Interviewer: The target is a bacterial SnoaL-like domain-containing protein: MKCTVVILLGLFLAGCEPAKVDTAAETAAVNAVLDSYMQAVVNEDMEAYSENVAHDAAMVNFGGFGDPISGWAALQDVMEQQNAALSETHIEVRDLDIHVSPDGKLAWATCLWTLTAKMGEDPITLSLRCTWVLEKRADKWVIVHFHKSMAAG

The starting minibinder is: FALFSSSSDDDGDKPFRVFLFLFNDKNQLVDIDMKSFDTLDEAKEYIEEMDKKGRLKPKGSSREATIRYFNVFDKNGKLHIQEKSKKR

In silico complex, binder last:
């Protein structure tokens, strides 16, 4: 947000106009966060995962199965269980689409994942529909919500 | 991405969580069921019972699915057991 101060005849007039959002730059920044998040899932890297996701106590996320995941502590536990249970995770991303709000402080993204991994020696494959919501906090985009789903079969 | 979930209605005092991985006839993972136990021995007994049963009906589904894998975690997230079903 750009603020212009105008001094006129002994009066202070502080006009704040919203800063022009560079949508291409913000889209690229959101894309970089999503790439880092996906790489963290692939690499089972909880430090990198933690850097891209908010740690709000009120945050809720929806995984591929089961109940909503409330808060960072629960999400960390779920991801550590996943990392312990799976190996050789790969993600193919298709149809990534990123939207940034007019004020540049909210974003959402959708894509399709083909996730492959092994449980023990056996392959598993999941076809996931992915949604993320992101906020820009202190000039850094972080994921504040994700929702993964599969078609009912 | 999160494959697993924590059940808010589960008994929080029971430290051993057993996850059952359910697959359809197209060999696709369609559900993960969870139940908690006081001891690892109870969790192992449950796995043996479910392995003999072999199939369950996922919540909200009219079709049975095959139990193919069992995981047991403790409350600290340590994986104690990862076993494949003996019958497919």
């Amino acid at each position: 947000m750009k603020c212009t101060v105008v001094i006129l005849l002994g009066l202070f007039l502080a006009g704040c106009e919203p800063a022009k959002v560079d949508t291409a730059a913000e889209t690229a920044a959101v894309n970089a966060v999503l790439d880092s998040y996906m790489q963290a899932v692939v690499n089972e890297d909880m430090e990198a995962y933690s850097e891209n996701v908010a740690h709000d106590a009120a945050m809720v996320n929806f995984g591929g199965f089961g109940d909503p995941i409330s808060g960072w502590a629960a999400l960390q536990d779920v991801m550590e269980q996943q990392n312990a249970a799976l190996s050789e995770t790969h993600i193919e991303v298709r149809d990534l689409d990123i939207h940034v709000s007019p004020d540049g402080k909210l974003a959402w993204a959708t894509c399709l994942w083909t996730l492959t991994a092994k449980m023990g020696e056996d392959p598993i494959t999941l076809s996931l529909r992915c949604t993320w919501v992101l906020e820009k906090r202190a000039d850094k985009w972080v994921i504040v919500h994700f929702h993964k789903s599969m078609a009912a079969g | 991405f999160a494959l697993f979930s924590s059940s808010s209605d589960d008994d929080g005092d029971k430290p051993f969580r057993v996850f059952l991985f359910l697959f359809n006839d197209k060999n696709q993972l369609v559900d993960i069921d969870m139940k908690s136990f006081d001891t690892l021995d109870e969790a192992k007994e449950y796995i043996e019972e479910m392995d003999k049963k072999g199939r369950l009906k996922p919540k909200g589904s009219s079709r049975e699915a095959t139990i193919r894998y069992f995981n047991v975690f403790d409350k600290n997230g340590k994986l104690h057991i990862q076993e494949k079903s003996k019958k497919r």

Where do they meet?

Designer: The binder's first residue, Phe1, nestles among target Trp113, Leu115, Leu126 and Leu128. Its following loop and its strands cover target Phe65, the helix bearing Gln81, and the strand bearing Met119. All structures and outcomes here are computed, without experimental support.

Interviewer: Is the binder's p.Phe21Val variant predicted to bind more tightly than the starting design?

Designer: Yes, more tightly, so it becomes the running best. Valine keeps this strand position against target Met119 with less bulk, which may ease the fit. Elsewhere, binder Arg17 gains a salt bridge to target Asp77, while binder Ser5 loses contacts.

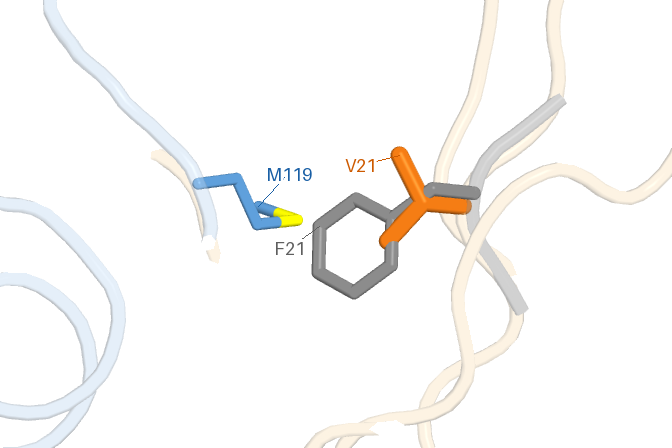
Binder p.Phe21Val beside target Met119, with the old side chain gray, the new one orange and target residues blue. In every panel, a dashed line is a polar contact in that particular model; the text counts only contacts that most of the models share.

Interviewer: Is predicted binding impaired by p.Val21Asp?

Designer: Yes, severely, so valine stays. Aspartate still touches target Met119, but burying a charge against that nonpolar side chain is probably costly. Binder Arg17 also loses a hydrogen bond to target Gln81.

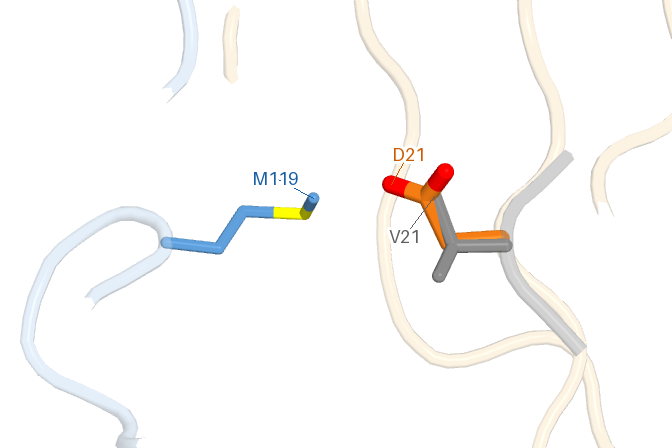
Binder p.Val21Asp beside target Met119.

Interviewer: Does p.Phe1Tyr help or hurt in the predictions?

Designer: Neither, and it isn't kept. Tyrosine retains target Trp113, Leu128 and Lys148 and adds Gly64, but gives up Gln82, Leu115, Leu126 and the backbone hydrogen bond to Tyr37. The pocket seems to accommodate either ring.

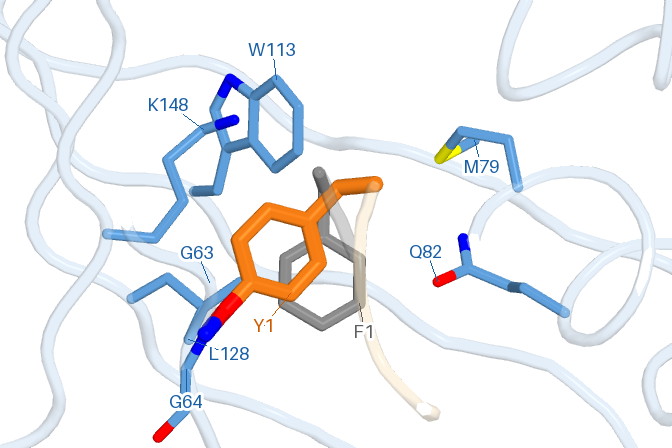
Binder p.Phe1Tyr with target Gly64, Trp113, Leu128 and Lys148.

Interviewer: Does p.Arg63Lys make the binder's predicted binding better?

Designer: No, it stays about the same, and arginine remains. Both residues are positively charged, and neither makes lasting target contact from this loop.

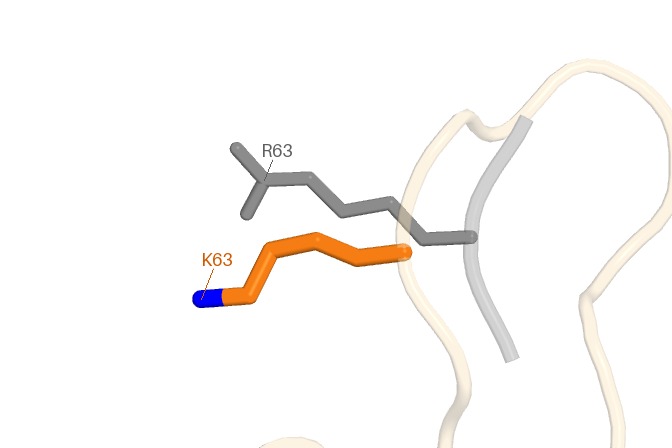
Binder p.Arg63Lys, with no target residue near enough to draw.

Interviewer: Is predicted binding preserved with p.Phe1Thr, p.Val30Ile and p.Ile32Val together?

Designer: Essentially, yes, and the running best stands. Threonine trades phenylalanine's contacts for target Ile69, Val78, Met79 and Phe146, which may compensate for losing the ring. On the binder's second strand, position 30 still grazes target Phe65 and position 32 still rests against it.

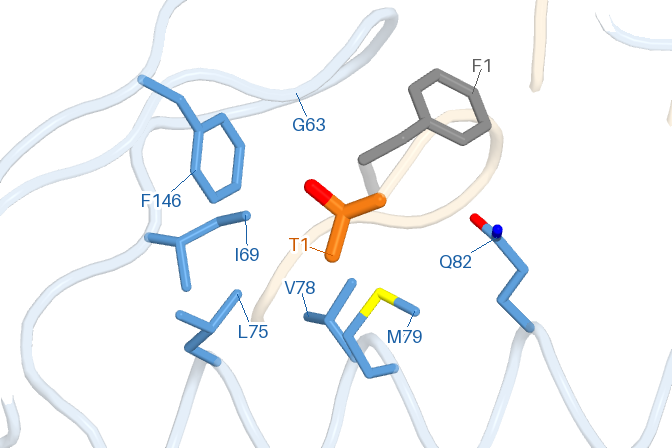
Binder p.Phe1Thr with target Ile69, Val78, Met79 and Phe146.

Interviewer: Does combining p.Tyr69Phe and p.Gly77Ser give tighter predicted binding than the running best?

Designer: Yes, and both carry forward. On the binder's third strand, phenylalanine forfeits tyrosine's hydrogen bonds to target Met119 and Asp122 but still lies against both. In a loop, serine hydrogen-bonds to the backbone of target Asp77, which glycine only brushed, while binder Arg17 loses its salt bridge there. Either edit could be responsible.

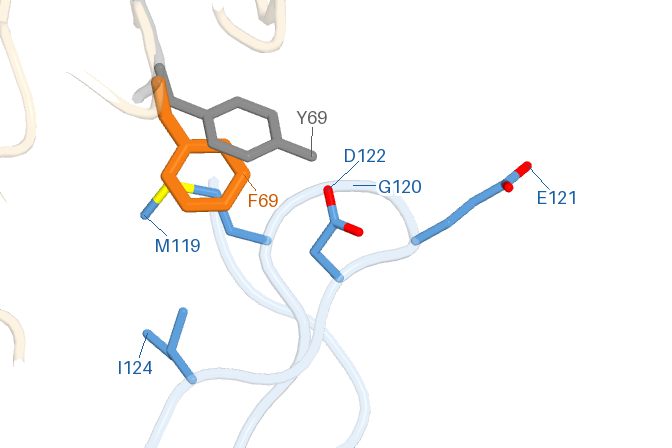
Binder p.Tyr69Phe with target Met119, Asp122 and Ile124.

Interviewer: Is modelled binding impaired by p.Ile32Val alone?

Designer: No, it's preserved, though the edit isn't adopted. The shorter side chain still reaches target Phe65, apparently well enough. Binder Leu3 stops nestling against target Gln82 without evident cost.

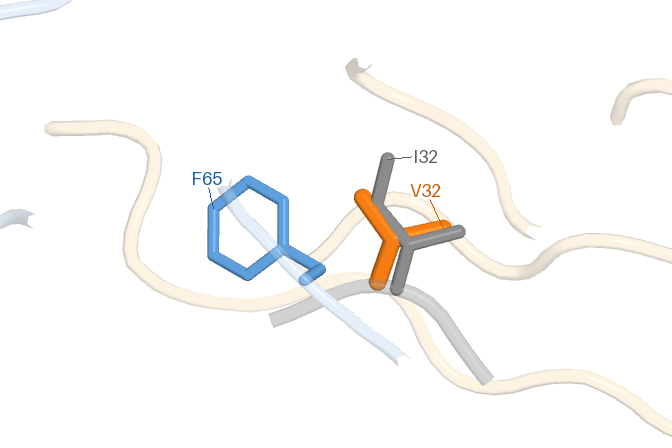
Binder p.Ile32Val beside target Phe65.

Interviewer: Do p.Ala2Thr, p.Ser5His and p.Lys84His help or hurt?

Designer: They hurt predicted binding and are discarded. Threonine keeps the backbone hydrogen bond to target Gly64 and adds contact with Ile69 and Met79. Binder His5 meets target Gly66 but loses a backbone hydrogen bond to Gln81. On the binder's fourth strand, His84 offers target Asp122 a hydrogen bond in place of lysine's salt bridge. Losing that charge pairing may matter, but the edits aren't separated.

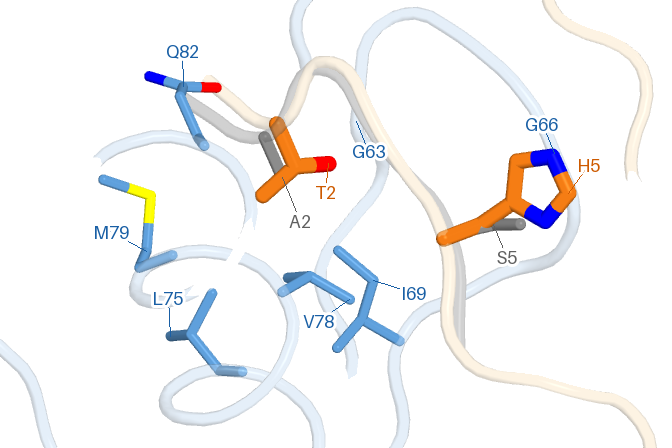
Binder p.Ala2Thr and p.Ser5His with target Gly66, Ile69, Val78 and Met79.

Interviewer: Are p.Phe4Tyr and p.Ser5Thr expected to improve binding?

Designer: No, it's predicted to worsen, so neither stays. Binder Phe4 lies across target Gln81, Gln82 and Ala85, whereas tyrosine keeps only Gln81. Threonine loses the backbone hydrogen bond to Gln81 and just skims target Gly66 and Asp67. The loop may sit less snugly against the helix.

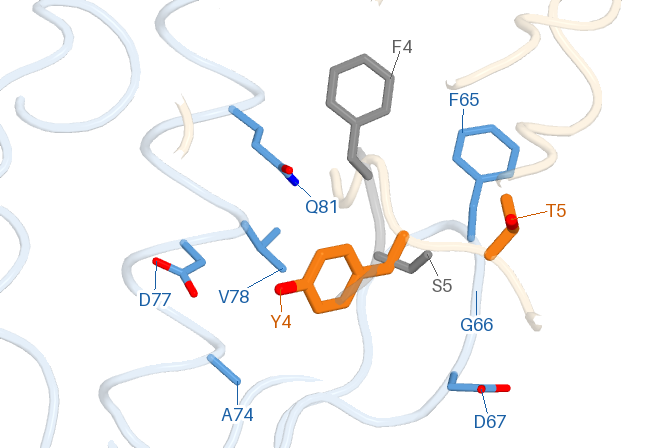
Binder p.Phe4Tyr and p.Ser5Thr with target Gly66, Asp67 and Gln81.

Interviewer: Is predicted binding preserved in the p.Leu29Ile variant?

Designer: Yes, essentially, and leucine stays for now. Isoleucine keeps this loop position against target Phe65 and Leu126 and adds Ile124, while binder Ser5 loses its backbone hydrogen bond to target Gln81. Either branched side chain seems to suit this nonpolar patch.

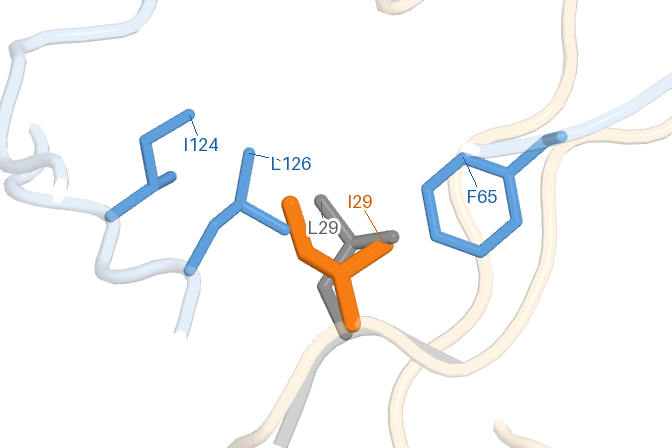
Binder p.Leu29Ile with target Phe65, Ile124 and Leu126.

Interviewer: Is a variant with p.Ala2Ser and p.Asn71Phe predicted to bind more tightly than the running best?

Designer: No, less tightly, and it's dropped. Serine keeps alanine's contacts with target Gly64 and Val78. On the third strand, phenylalanine presses against target Ala85 and Met119, which asparagine only grazed. However, binder Leu79 leaves target Ala84, and binder Gln82 loses its hydrogen bond to the backbone of target Ala85. The ring may crowd its neighbours, though serine could contribute too.

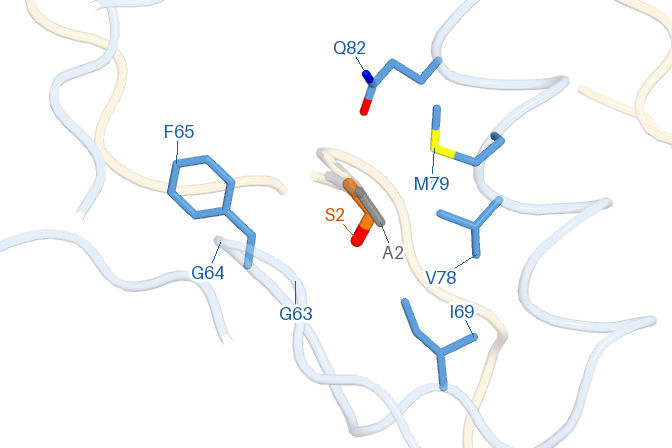
Binder p.Ala2Ser with target Gly64, Phe65 and Val78.

Interviewer: Is predicted binding impaired by p.Ser5Pro, p.Phe19Tyr and p.Leu29Ile together?

Designer: Not at all; it's enhanced, making this the running best. Proline gives up the backbone hydrogen bond to target Gln81 and makes only light contacts, but may stiffen the loop. On the first strand, tyrosine keeps the ring against Gln81 and adds a hydrogen bond, and binder Ser77 now engages that glutamine too. Isoleucine again reaches target Ile124. It made no predicted difference alone, so the gain probably involves the other edits.

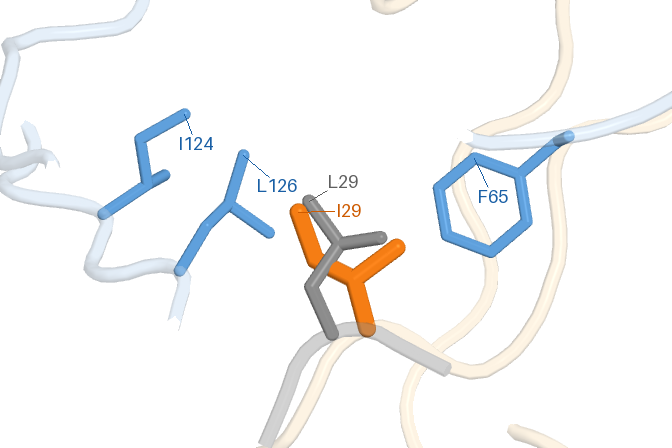
Binder p.Leu29Ile with target Phe65, Ile124 and Leu126.

Interviewer: Do p.Ser6Ala, p.Ile32Val and p.Asn76Asp help or hurt predicted binding?

Designer: Neither, so none is kept. Binder loop positions 6 and 76 make only glancing contact before and after, near target Val78 and Glu80 respectively. Valine still meets target Phe65. Binder Ser77 lets go of target Gln81 while binder Ala2 regains target Val78, perhaps an even trade.

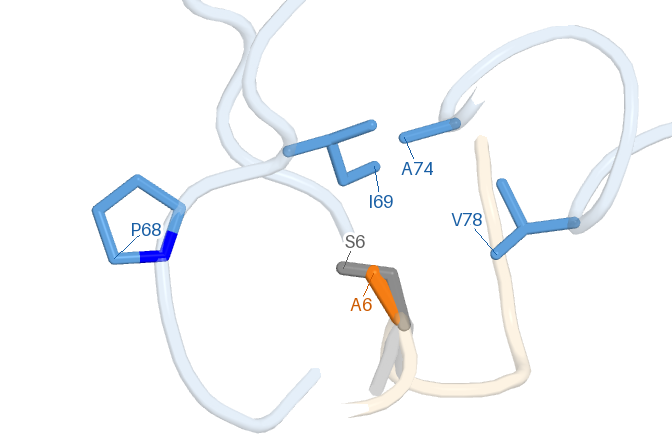
Binder p.Ser6Ala with target Pro68, Ile69, Ala74 and Val78.

Interviewer: Do p.Ala2Ser, p.Met34Pro and p.Asn71Phe make predicted binding better?

Designer: No, worse, and they're set aside. Serine keeps the backbone bond to target Gly64, and phenylalanine again meets target Ala85 and Met119. Binder Leu79 again leaves target Ala84, and binder Gln82 loses its hydrogen bonds to the backbones of target Ala85 and Gly120. Position 34 has no lasting target contact either way, though proline could disturb its strand. The repeated decline casts suspicion on the shared edits without separating them.

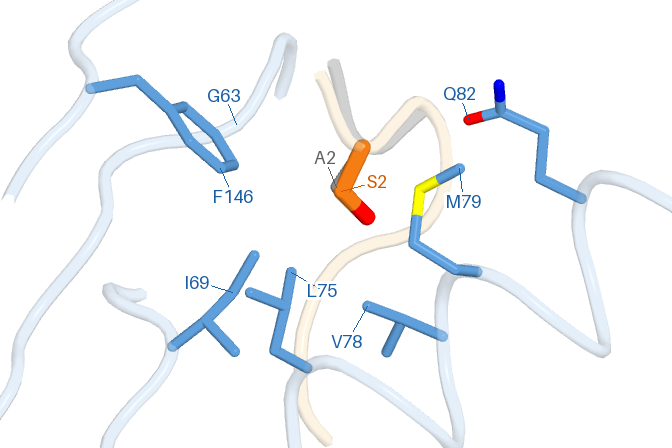
Binder p.Ala2Ser with target Ile69, Val78 and Met79.

Interviewer: Is predicted binding preserved with p.Arg17Lys?

Designer: Yes, essentially, and arginine stays. Both positive side chains merely brush target Gln81 from the first strand. Binder Ser77 loses its hydrogen bond to that glutamine, so that bond appears dispensable.

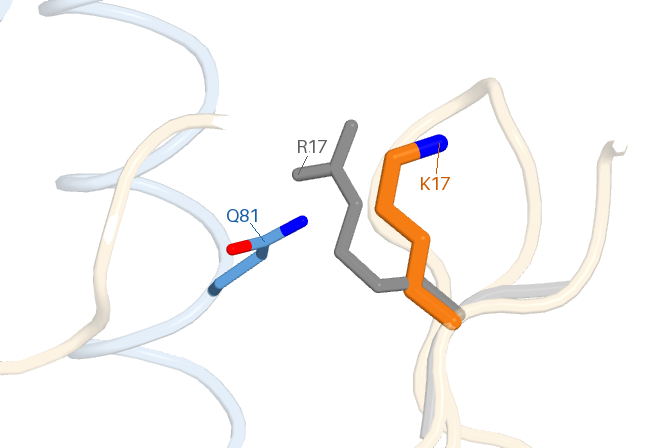
Binder p.Arg17Lys beside target Gln81.

Interviewer: Which design is best overall?

Designer: The one carrying p.Ser5Pro, p.Phe19Tyr, p.Phe21Val, p.Leu29Ile, p.Tyr69Phe and p.Gly77Ser. Its predicted binding is far better than the start's, with a confidently modelled interface.

Its sequence is: FALFPSSSDDDGDKPFRVYLVLFNDKNQIVDIDMKSFDTLDEAKEYIEEMDKKGRLKPKGSSREATIRFFNVFDKNSKLHIQEKSKKR

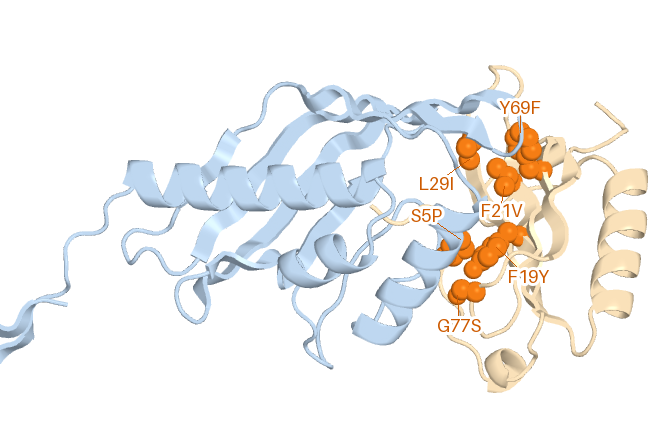
The final complex, with the target pale blue, the binder pale orange and side chains that differ from the start as orange spheres.

Interviewer: What does this target want from a binder?

Designer: The predictions favor an opening loop with Phe1 in the pocket, though alternatives are tolerated, Ala2 pairing with target Gly64, Leu3 against target Phe65, and Phe4 along the helix. They favor nonpolar side chains at binder positions 21 and 69 against target Met119, with valine preferred to phenylalanine at 21, and branched ones at 29 and 32 against target Phe65.

Around that core, the favored design has Pro5 in the loop, Tyr19 hydrogen-bonding to target Gln81, Ser77 and Gln82 bonding to the target's backbone, and Lys84 pairing with target Asp122.

The clearest thing to avoid is aspartate at binder position 21. The predictions also disfavor serine or threonine at 2, tyrosine at 4, histidine or threonine at 5, phenylalanine at 71 and histidine at 84, though each appears only in combination with other edits.